Engineer: The target is an acyl-CoA thioesterase from Gammaproteobacteria.

Target sequence: QMYLAGTAMASKIAGGRIATVAIDRMAFMVPVAVGAQLSFYTQTLEVGRSSIRMLVEVWSDDPLSSEWRKVTEAVFVFVAIDGSGRTRPVPPRRG

Starting binder sequence: QSFIEAQVKEMIKGLKELFKENRREMIKKQFKYLDRQMKSADPKERKQAAKMKGKYKEAVKGVQ

Modelled complex:
């Protein structure tokens, strides 16, 4: 779901363990119809010292309209953590 | 409704993985954001923030 899509990308950026600690924005645009397919899209918005802000969008093909529409979006905040659960720096990005 | 509950559940799971001092700071930040959202110009954002705040407030009682 939204969490799983965001955590995969955030874990790659952090180079290891992360925890989902906050949601900064959440919007529900339209209801999901019964039988609709869902697609999830992620976009990294910001990488701080230990934090990663990630936009996650959910889209549905709504069988009645035959068009894809954004159903929900949220900004998730993840933090990079070490084995004891303390925050750690996100590694420098390449490039 | 179920999206809000699912997101609160995941935030609580994440807070439980954090060291205790970090938990308190993150909880404070989350309430600050939710309180700001309850003053949003968009009525959908206000309604969603109110629902999330209620669920979050109950859920964090077990991790503080």
């Amino acid at each position: 779901q939204m969490y799983l899509a965001g955590t995969a990308m955030a874990s790659k950026i952090a180079g290891g363990r992360i925890a989902t600690v906050a949601i900064d924005r959440m919007a529900f645009m339209v209801p999901v119809a019964v039988g609709a397919q869902l697609s999830f899209y992620t976009q990294t918005l910001e990488v701080g010292r230990s934090s990663i802000r990630m936009l996650v969008e959910v889209w549905s093909d709504d069988p009645l309209s035959s068009e894809w529409r954004k159903v929900t979006e949220a900004v998730f905040v993840f933090v990079a953590i070490d084995g004891s659960g303390r925050t750690r720096p996100v590694p420098p990005r390449r490039g | 409704q179920s999206f809000i509950e699912a997101q609160v559940k995941e935030m609580i799971k994440g807070l439980k993985e954090l060291f205790k001092e970090n938990r308190r700071e993150m909880i404070k930040k989350q309430f600050k954001y939710l309180d700001r959202q309850m003053k949003s110009a968009d009525p959908k954002e206000r309604k969603q923030a109110a629902k999330m705040k209620g669920k979050y407030k109950e859920a964090v009682k077990g991790v503080q």

Analyst: Every structure and outcome here is a computed prediction, with no laboratory measurement behind it.

Engineer: With the starting binder as the template, what do Q7→M, F19→I and E45→K do together?

Analyst: The mutant comes out behind in the prediction. In the template, helix 1's Q7 lies against target I23, M26 and F76, while loop residue F19 rests on target R86 and forms a backbone hydrogen bond with G85. Helix 3's E45 has no lasting contact. The mutant cannot be placed reliably, and no mutation can be singled out.

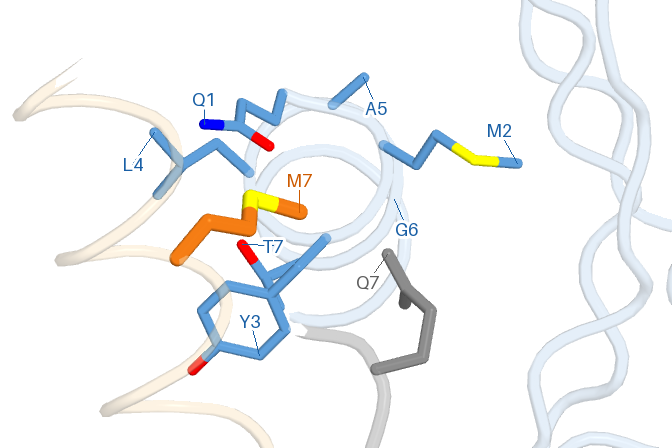
Q7→M near target M2, Y3 and T7, overlaid on the template's pose, with the old side chain gray, the new one orange and target residues blue. These views use one predicted model apiece and draw its polar contacts as dashes; a bond that most other predictions lack is treated as absent in the text.

Engineer: What about L15→P in helix 1?

Analyst: It is predicted to destabilize the complex. L15 only grazes target T20, and the mutant's position is uncertain. Proline lacks a backbone amide hydrogen, so it may disrupt the helix.

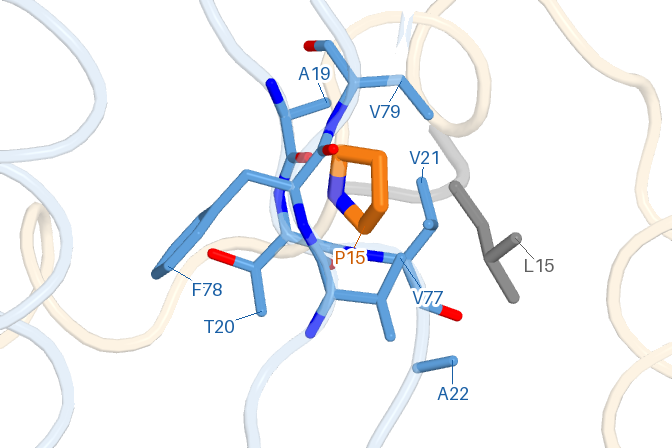
L15→P near target T20 and V21, overlaid on the template's pose.

Engineer: And Q7→N with L18→E and F19→L?

Analyst: The modelled interaction gets weaker, with no dependable binding arrangement. Q7 is shortened, F19 loses the ring that lies on target R86, and a charge replaces the loop leucine touching target V21. Any of these could contribute.

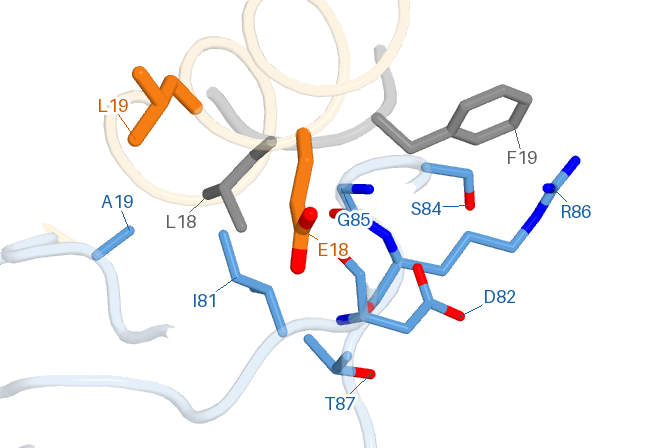
L18→E and F19→L near target I81, G85 and R86, overlaid on the template's pose.

Engineer: How does Q30→I fare in helix 2?

Analyst: It falls behind in the prediction. Q30 sits against target A22 and hydrogen bonds to the backbone of I23. Isoleucine's side chain cannot make that bond, which may be why no clear pose emerges.

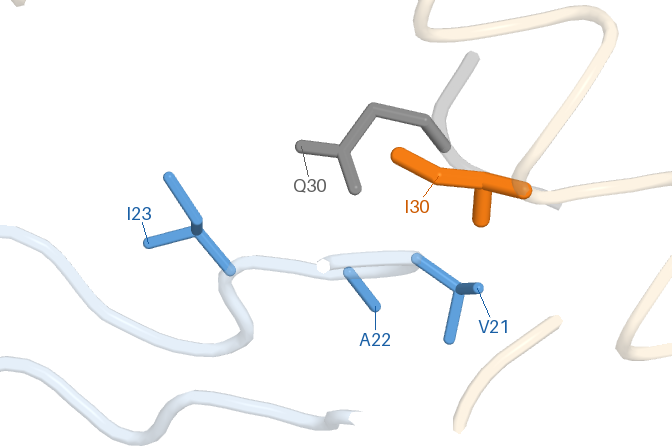
Q30→I beside target V21, A22 and I23.

Engineer: What happens with E17→M in helix 1?

Analyst: This is predicted to stabilize the complex, and it becomes the template. E17 forms a salt bridge with target R17, whereas methionine settles against target A19 and I81. Covering that nonpolar patch seems worth more than the ion pair. Elsewhere, binder Y33 trades contact with target R25 for A22, binder Q37 hydrogen bonds to the backbone of target M26, and binder M52 reaches target I23.

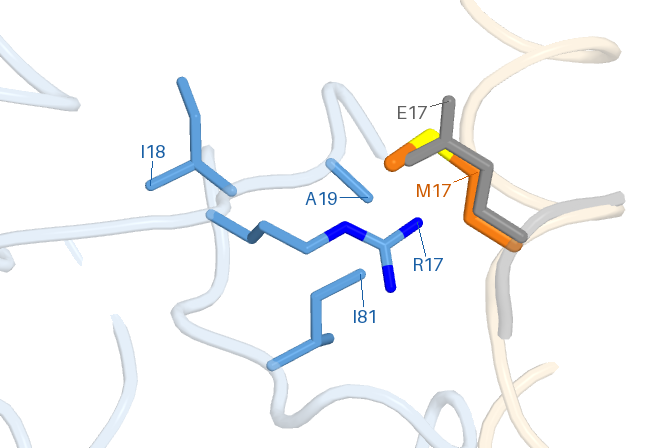
E17→M beside target R17, A19 and I81.

Engineer: On that template, what does L15→Q do?

Analyst: The modelled interaction gets much weaker, and the binder has no trustworthy placement. L15 only brushes target T20 and V21, so its target contacts hardly explain a loss this large. It may help hold the binder's own fold.

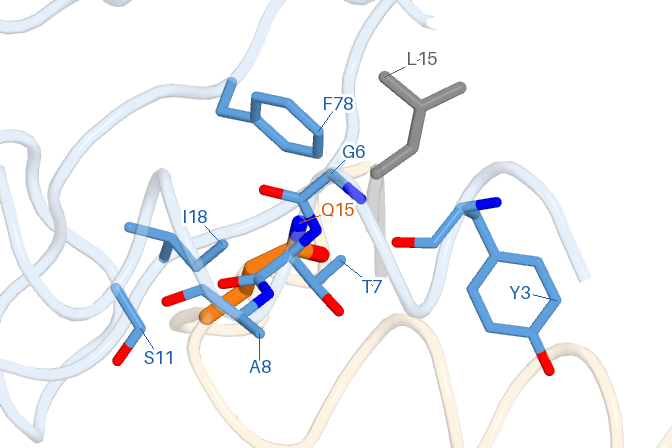
L15→Q near target Y3, T7 and I18, overlaid on the template's pose.

Engineer: Suppose I4→L, F19→Y and Y33→W come together.

Analyst: That mutant comes out behind in the prediction. Helix 1's I4 lies against target F28, but leucine only skims target M26. Y19 keeps the loop's contacts and adds a hydrogen bond to target R86. In helix 2, W33 gives up tyrosine's contact with target A22 and hydrogen bond to R53, instead lying along D24 and R25 and bonding to D24's backbone. Binder Q37 loses its hydrogen bond, and binder Q48 leaves target F28. These losses may outweigh the gains, though no mutation is isolated.

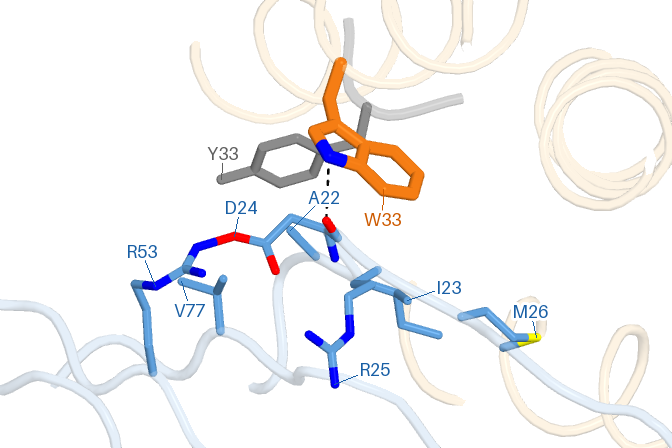
Y33→W beside target A22, D24, R25 and R53.

Engineer: And E45→M in helix 3?

Analyst: The prediction is essentially unchanged, so the template stays. Methionine makes fuller contact with target A27 than glutamate does, but that small patch apparently adds little.

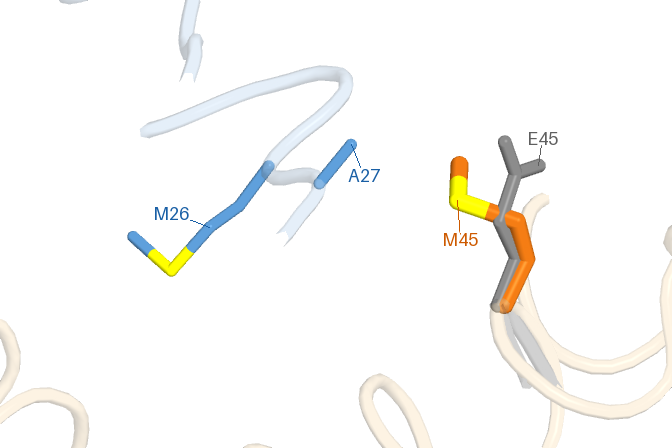
E45→M beside target M26 and A27.

Engineer: What does L15→F give?

Analyst: A weaker modelled interaction, with no settled pose to replace leucine's light touch on target T20 and V21. Proline, glutamine and phenylalanine all lose here, suggesting that leucine's shape matters as well as its nonpolar character.

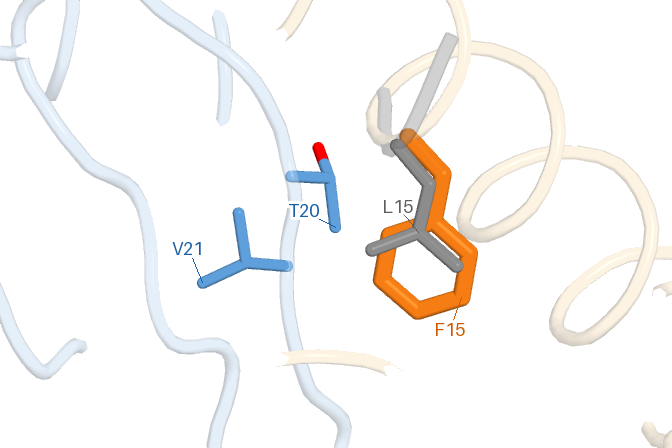
L15→F beside target T20 and V21.

Engineer: How about L18→V in the loop?

Analyst: It comes out ahead in the prediction and is carried forward. Leucine leans on target V21, while the shorter valine lightly touches A19, V21, V79, I81 and G85. Binder M26 also reaches target V79. Trimming the side chain may let this region sit closer to the target's nonpolar strands.

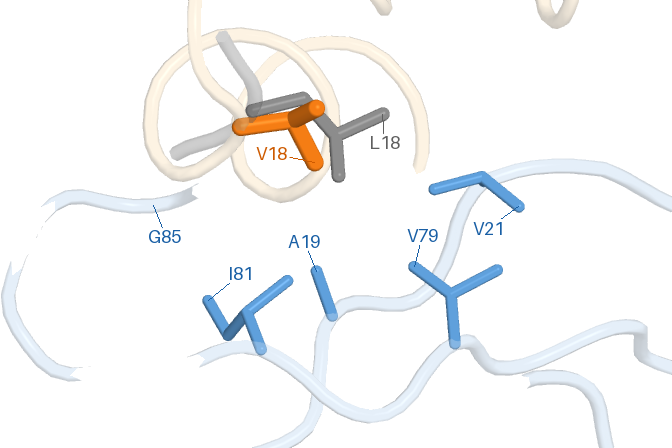
L18→V beside target A19, V21, V79, I81 and G85.

Engineer: What do Q30→T and Y33→F do?

Analyst: They are predicted to destabilize the complex severely, leaving the pose unresolved. Threonine probably cannot reach the backbone of target I23 as glutamine does, and phenylalanine lacks the hydroxyl that bonds to target R53. Their separate effects are unknown.

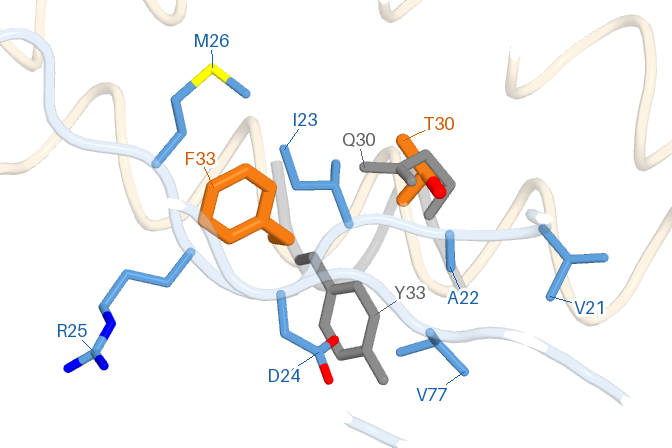
Q30→T and Y33→F beside target A22, I23 and D24.

Engineer: And Q30→W alone?

Analyst: It lands far behind in the prediction, without a reliable pose. A bulky ring is probably a poor substitute for the slim amide beside target A22. Each replacement for Q30 loses, consistent with its bond to the backbone of target I23 being an anchor.

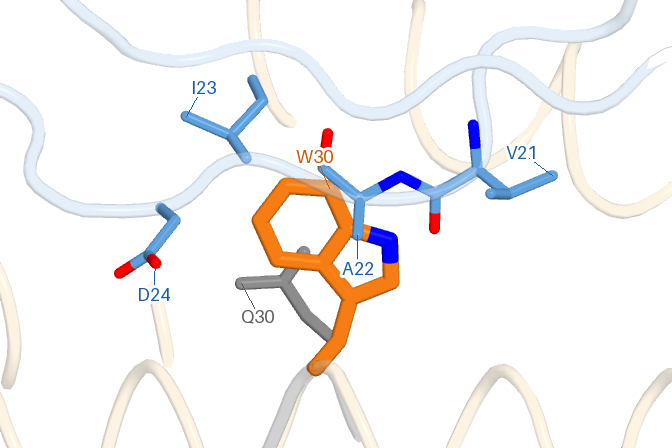
Q30→W near target A22 and I23, overlaid on the template's pose.

Engineer: What about Q48→N in helix 3?

Analyst: The modelled interaction stays about level, and Q48 is kept. Asparagine retains contact with target F28 but drops the hydrogen bonds to the backbone of target M26 and A27, while binder I4 gains contact with F28. Those bonds seem dispensable, or their loss is offset.

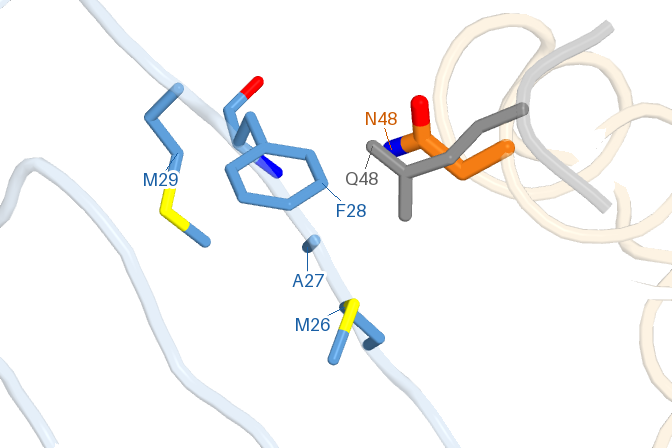
Q48→N beside target M26, A27 and F28.

Engineer: How do A6→S, V18→A and M26→I fare?

Analyst: The modelled interaction weakens sharply, and the binder's placement becomes uncertain. Helix 1's A6 has no persistent target contact. Alanine at 18 offers less nonpolar surface, and isoleucine branches close to the backbone where helix 2's flexible M26 meets target V21 and V79. Either could spoil the fit, but the cause isn't isolated.

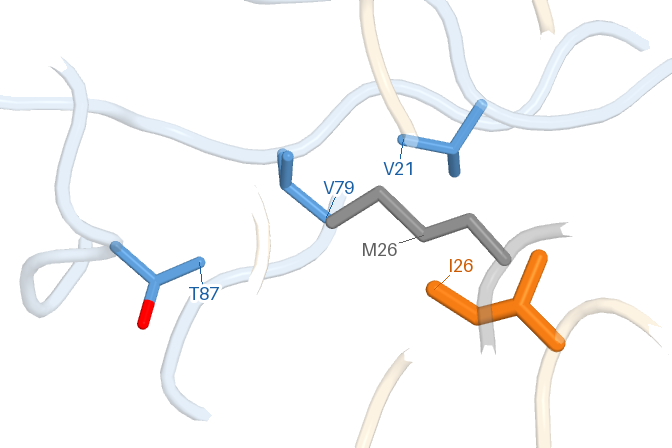
Binder M26→I beside target V21, V79 and T87.

Engineer: What happens with G14→I in helix 1?

Analyst: A large destabilization of the complex is predicted, and no convincing pose appears. G14 just skims target A19 and T20. The helix probably passes too close to that strand to admit a branched side chain.

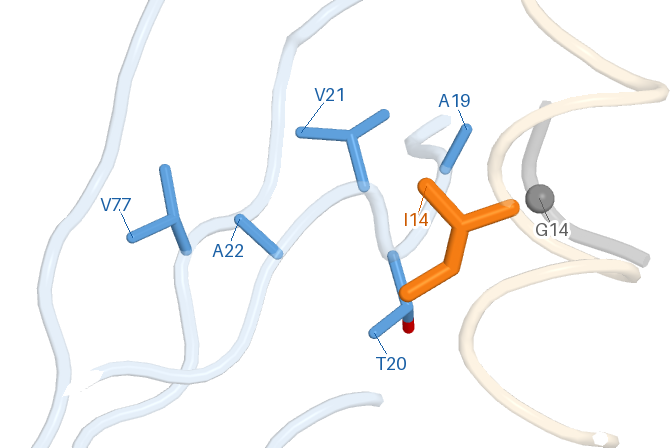
G14→I near target A19, T20 and V21, overlaid on the template's pose.

Engineer: And the binder's M26→W?

Analyst: That mutant trails far behind in the prediction and cannot be positioned with confidence. Methionine fits against target V21 and V79, where tryptophan's rigid double ring may be too large.

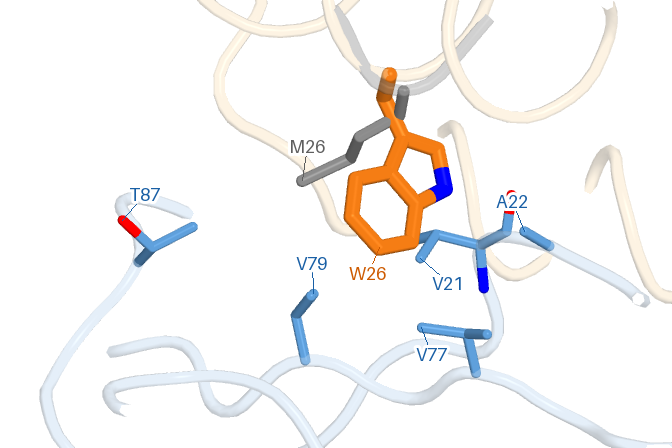
Binder M26→W near target V21 and V79, overlaid on the template's pose.

Engineer: What about M26→H with K44→R?

Analyst: The pair is predicted to stabilize the complex, and both join the template. The compact histidine keeps contact with target V21 but lets go of V79. In helix 3, lysine's contact with target F28 gives way to a hydrogen bond from arginine to the backbone of target M29. Binder I4 gains contact with F28, and binder Q48 bonds to its backbone. A firmer hold on this target loop could explain the gain, though neither mutation can be credited alone.

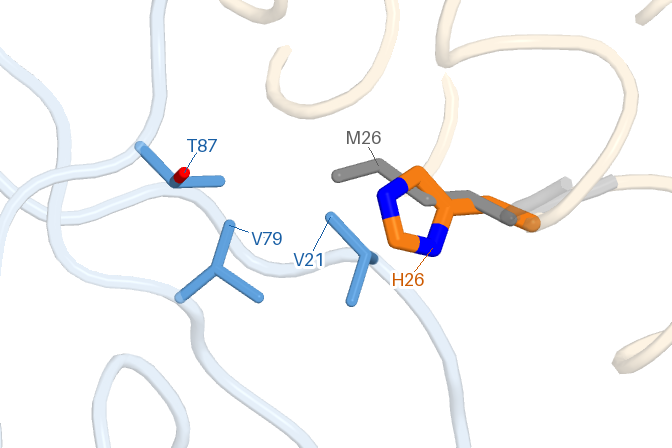
Binder M26→H beside target V21, V79 and T87.

Engineer: What do A6→M, Q7→M and Q48→D do?

Analyst: The modelled interaction gets stronger, and all three are carried forward. M6 reaches target Y3, where alanine has no stable contact. M7 keeps target I23 and exchanges target M26 for M2, Y3 and F28. D48 stays against F28 without the backbone bond, and binder F3 gains target V32. Broader nonpolar coverage is a plausible reason, though the shares are unknown. Q7→M also appears in an earlier losing mutant, so its companions or the template evidently matter.

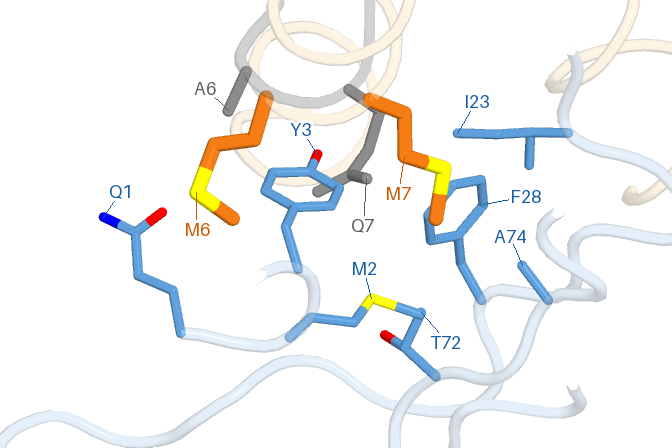
A6→M and Q7→M beside target M2, Y3, I23 and F28.

Engineer: And E10→L with F19→L?

Analyst: They come out far behind in the prediction, with no credible pose. Helix 1's E10 lies against target Y3 and T20 and hydrogen bonds to T20, which leucine's side chain cannot do. F19 again loses the ring resting on target R86. Either loss, or both, may be responsible.

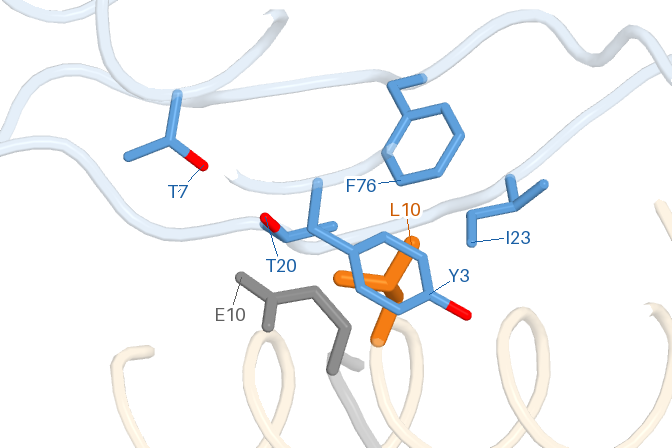
E10→L near target Y3, T7 and T20, overlaid on the template's pose.

Engineer: Which design is best overall?

Analyst: The template carrying A6→M, Q7→M, E17→M, L18→V, M26→H, K44→R and Q48→D. It comes out far ahead of the start in the prediction, with a confidently modelled interface.

Final binder sequence: QSFIEMMVKEMIKGLKMVFKENRREHIKKQFKYLDRQMKSADPRERKDAAKMKGKYKEAVKGVQ

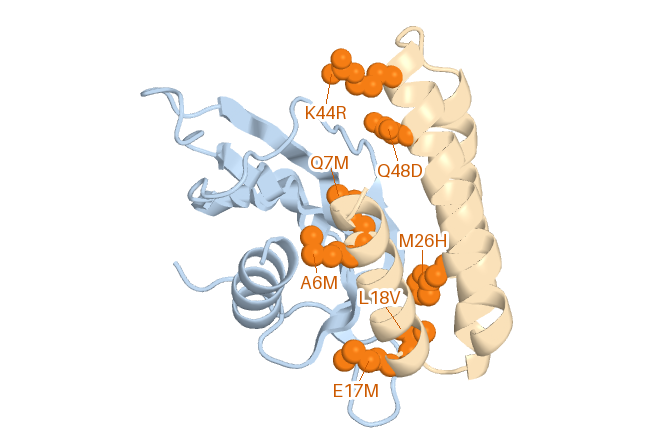
The final complex, with the target pale blue, the binder pale orange and side chains that differ from the start as orange spheres.

Engineer: So what does this target want from a binder?

Analyst: The predictions favor nonpolar coverage along helix 1. Binder F3, I4, M6, M7 and M11 together cover target M2, Y3, A22, I23, F28 and V32, while M17 covers A19 and I81. Methionine at 17 and the smaller valine at 18 are the gains isolated by single mutations.

They also favor keeping polar groups that find partners: binder E10 with target T20, Q30 with the backbone of I23, Q37 with that of M26, and R44 with that of M29. Q30 has the most direct support. Binder R36 also forms a salt bridge with target D24. Aromatic F19 against target R86 and Y33 against A22 and D24 look worth keeping, though they change only alongside other mutations. Positions 45 and 48 appear more tolerant.

The predictions disfavor bulk at binder position 14, tryptophan at 26, where the smaller histidine fits against target V21, and replacing L15 or Q30. As G14 and L15 show, a residue with little target contact is not necessarily free to change.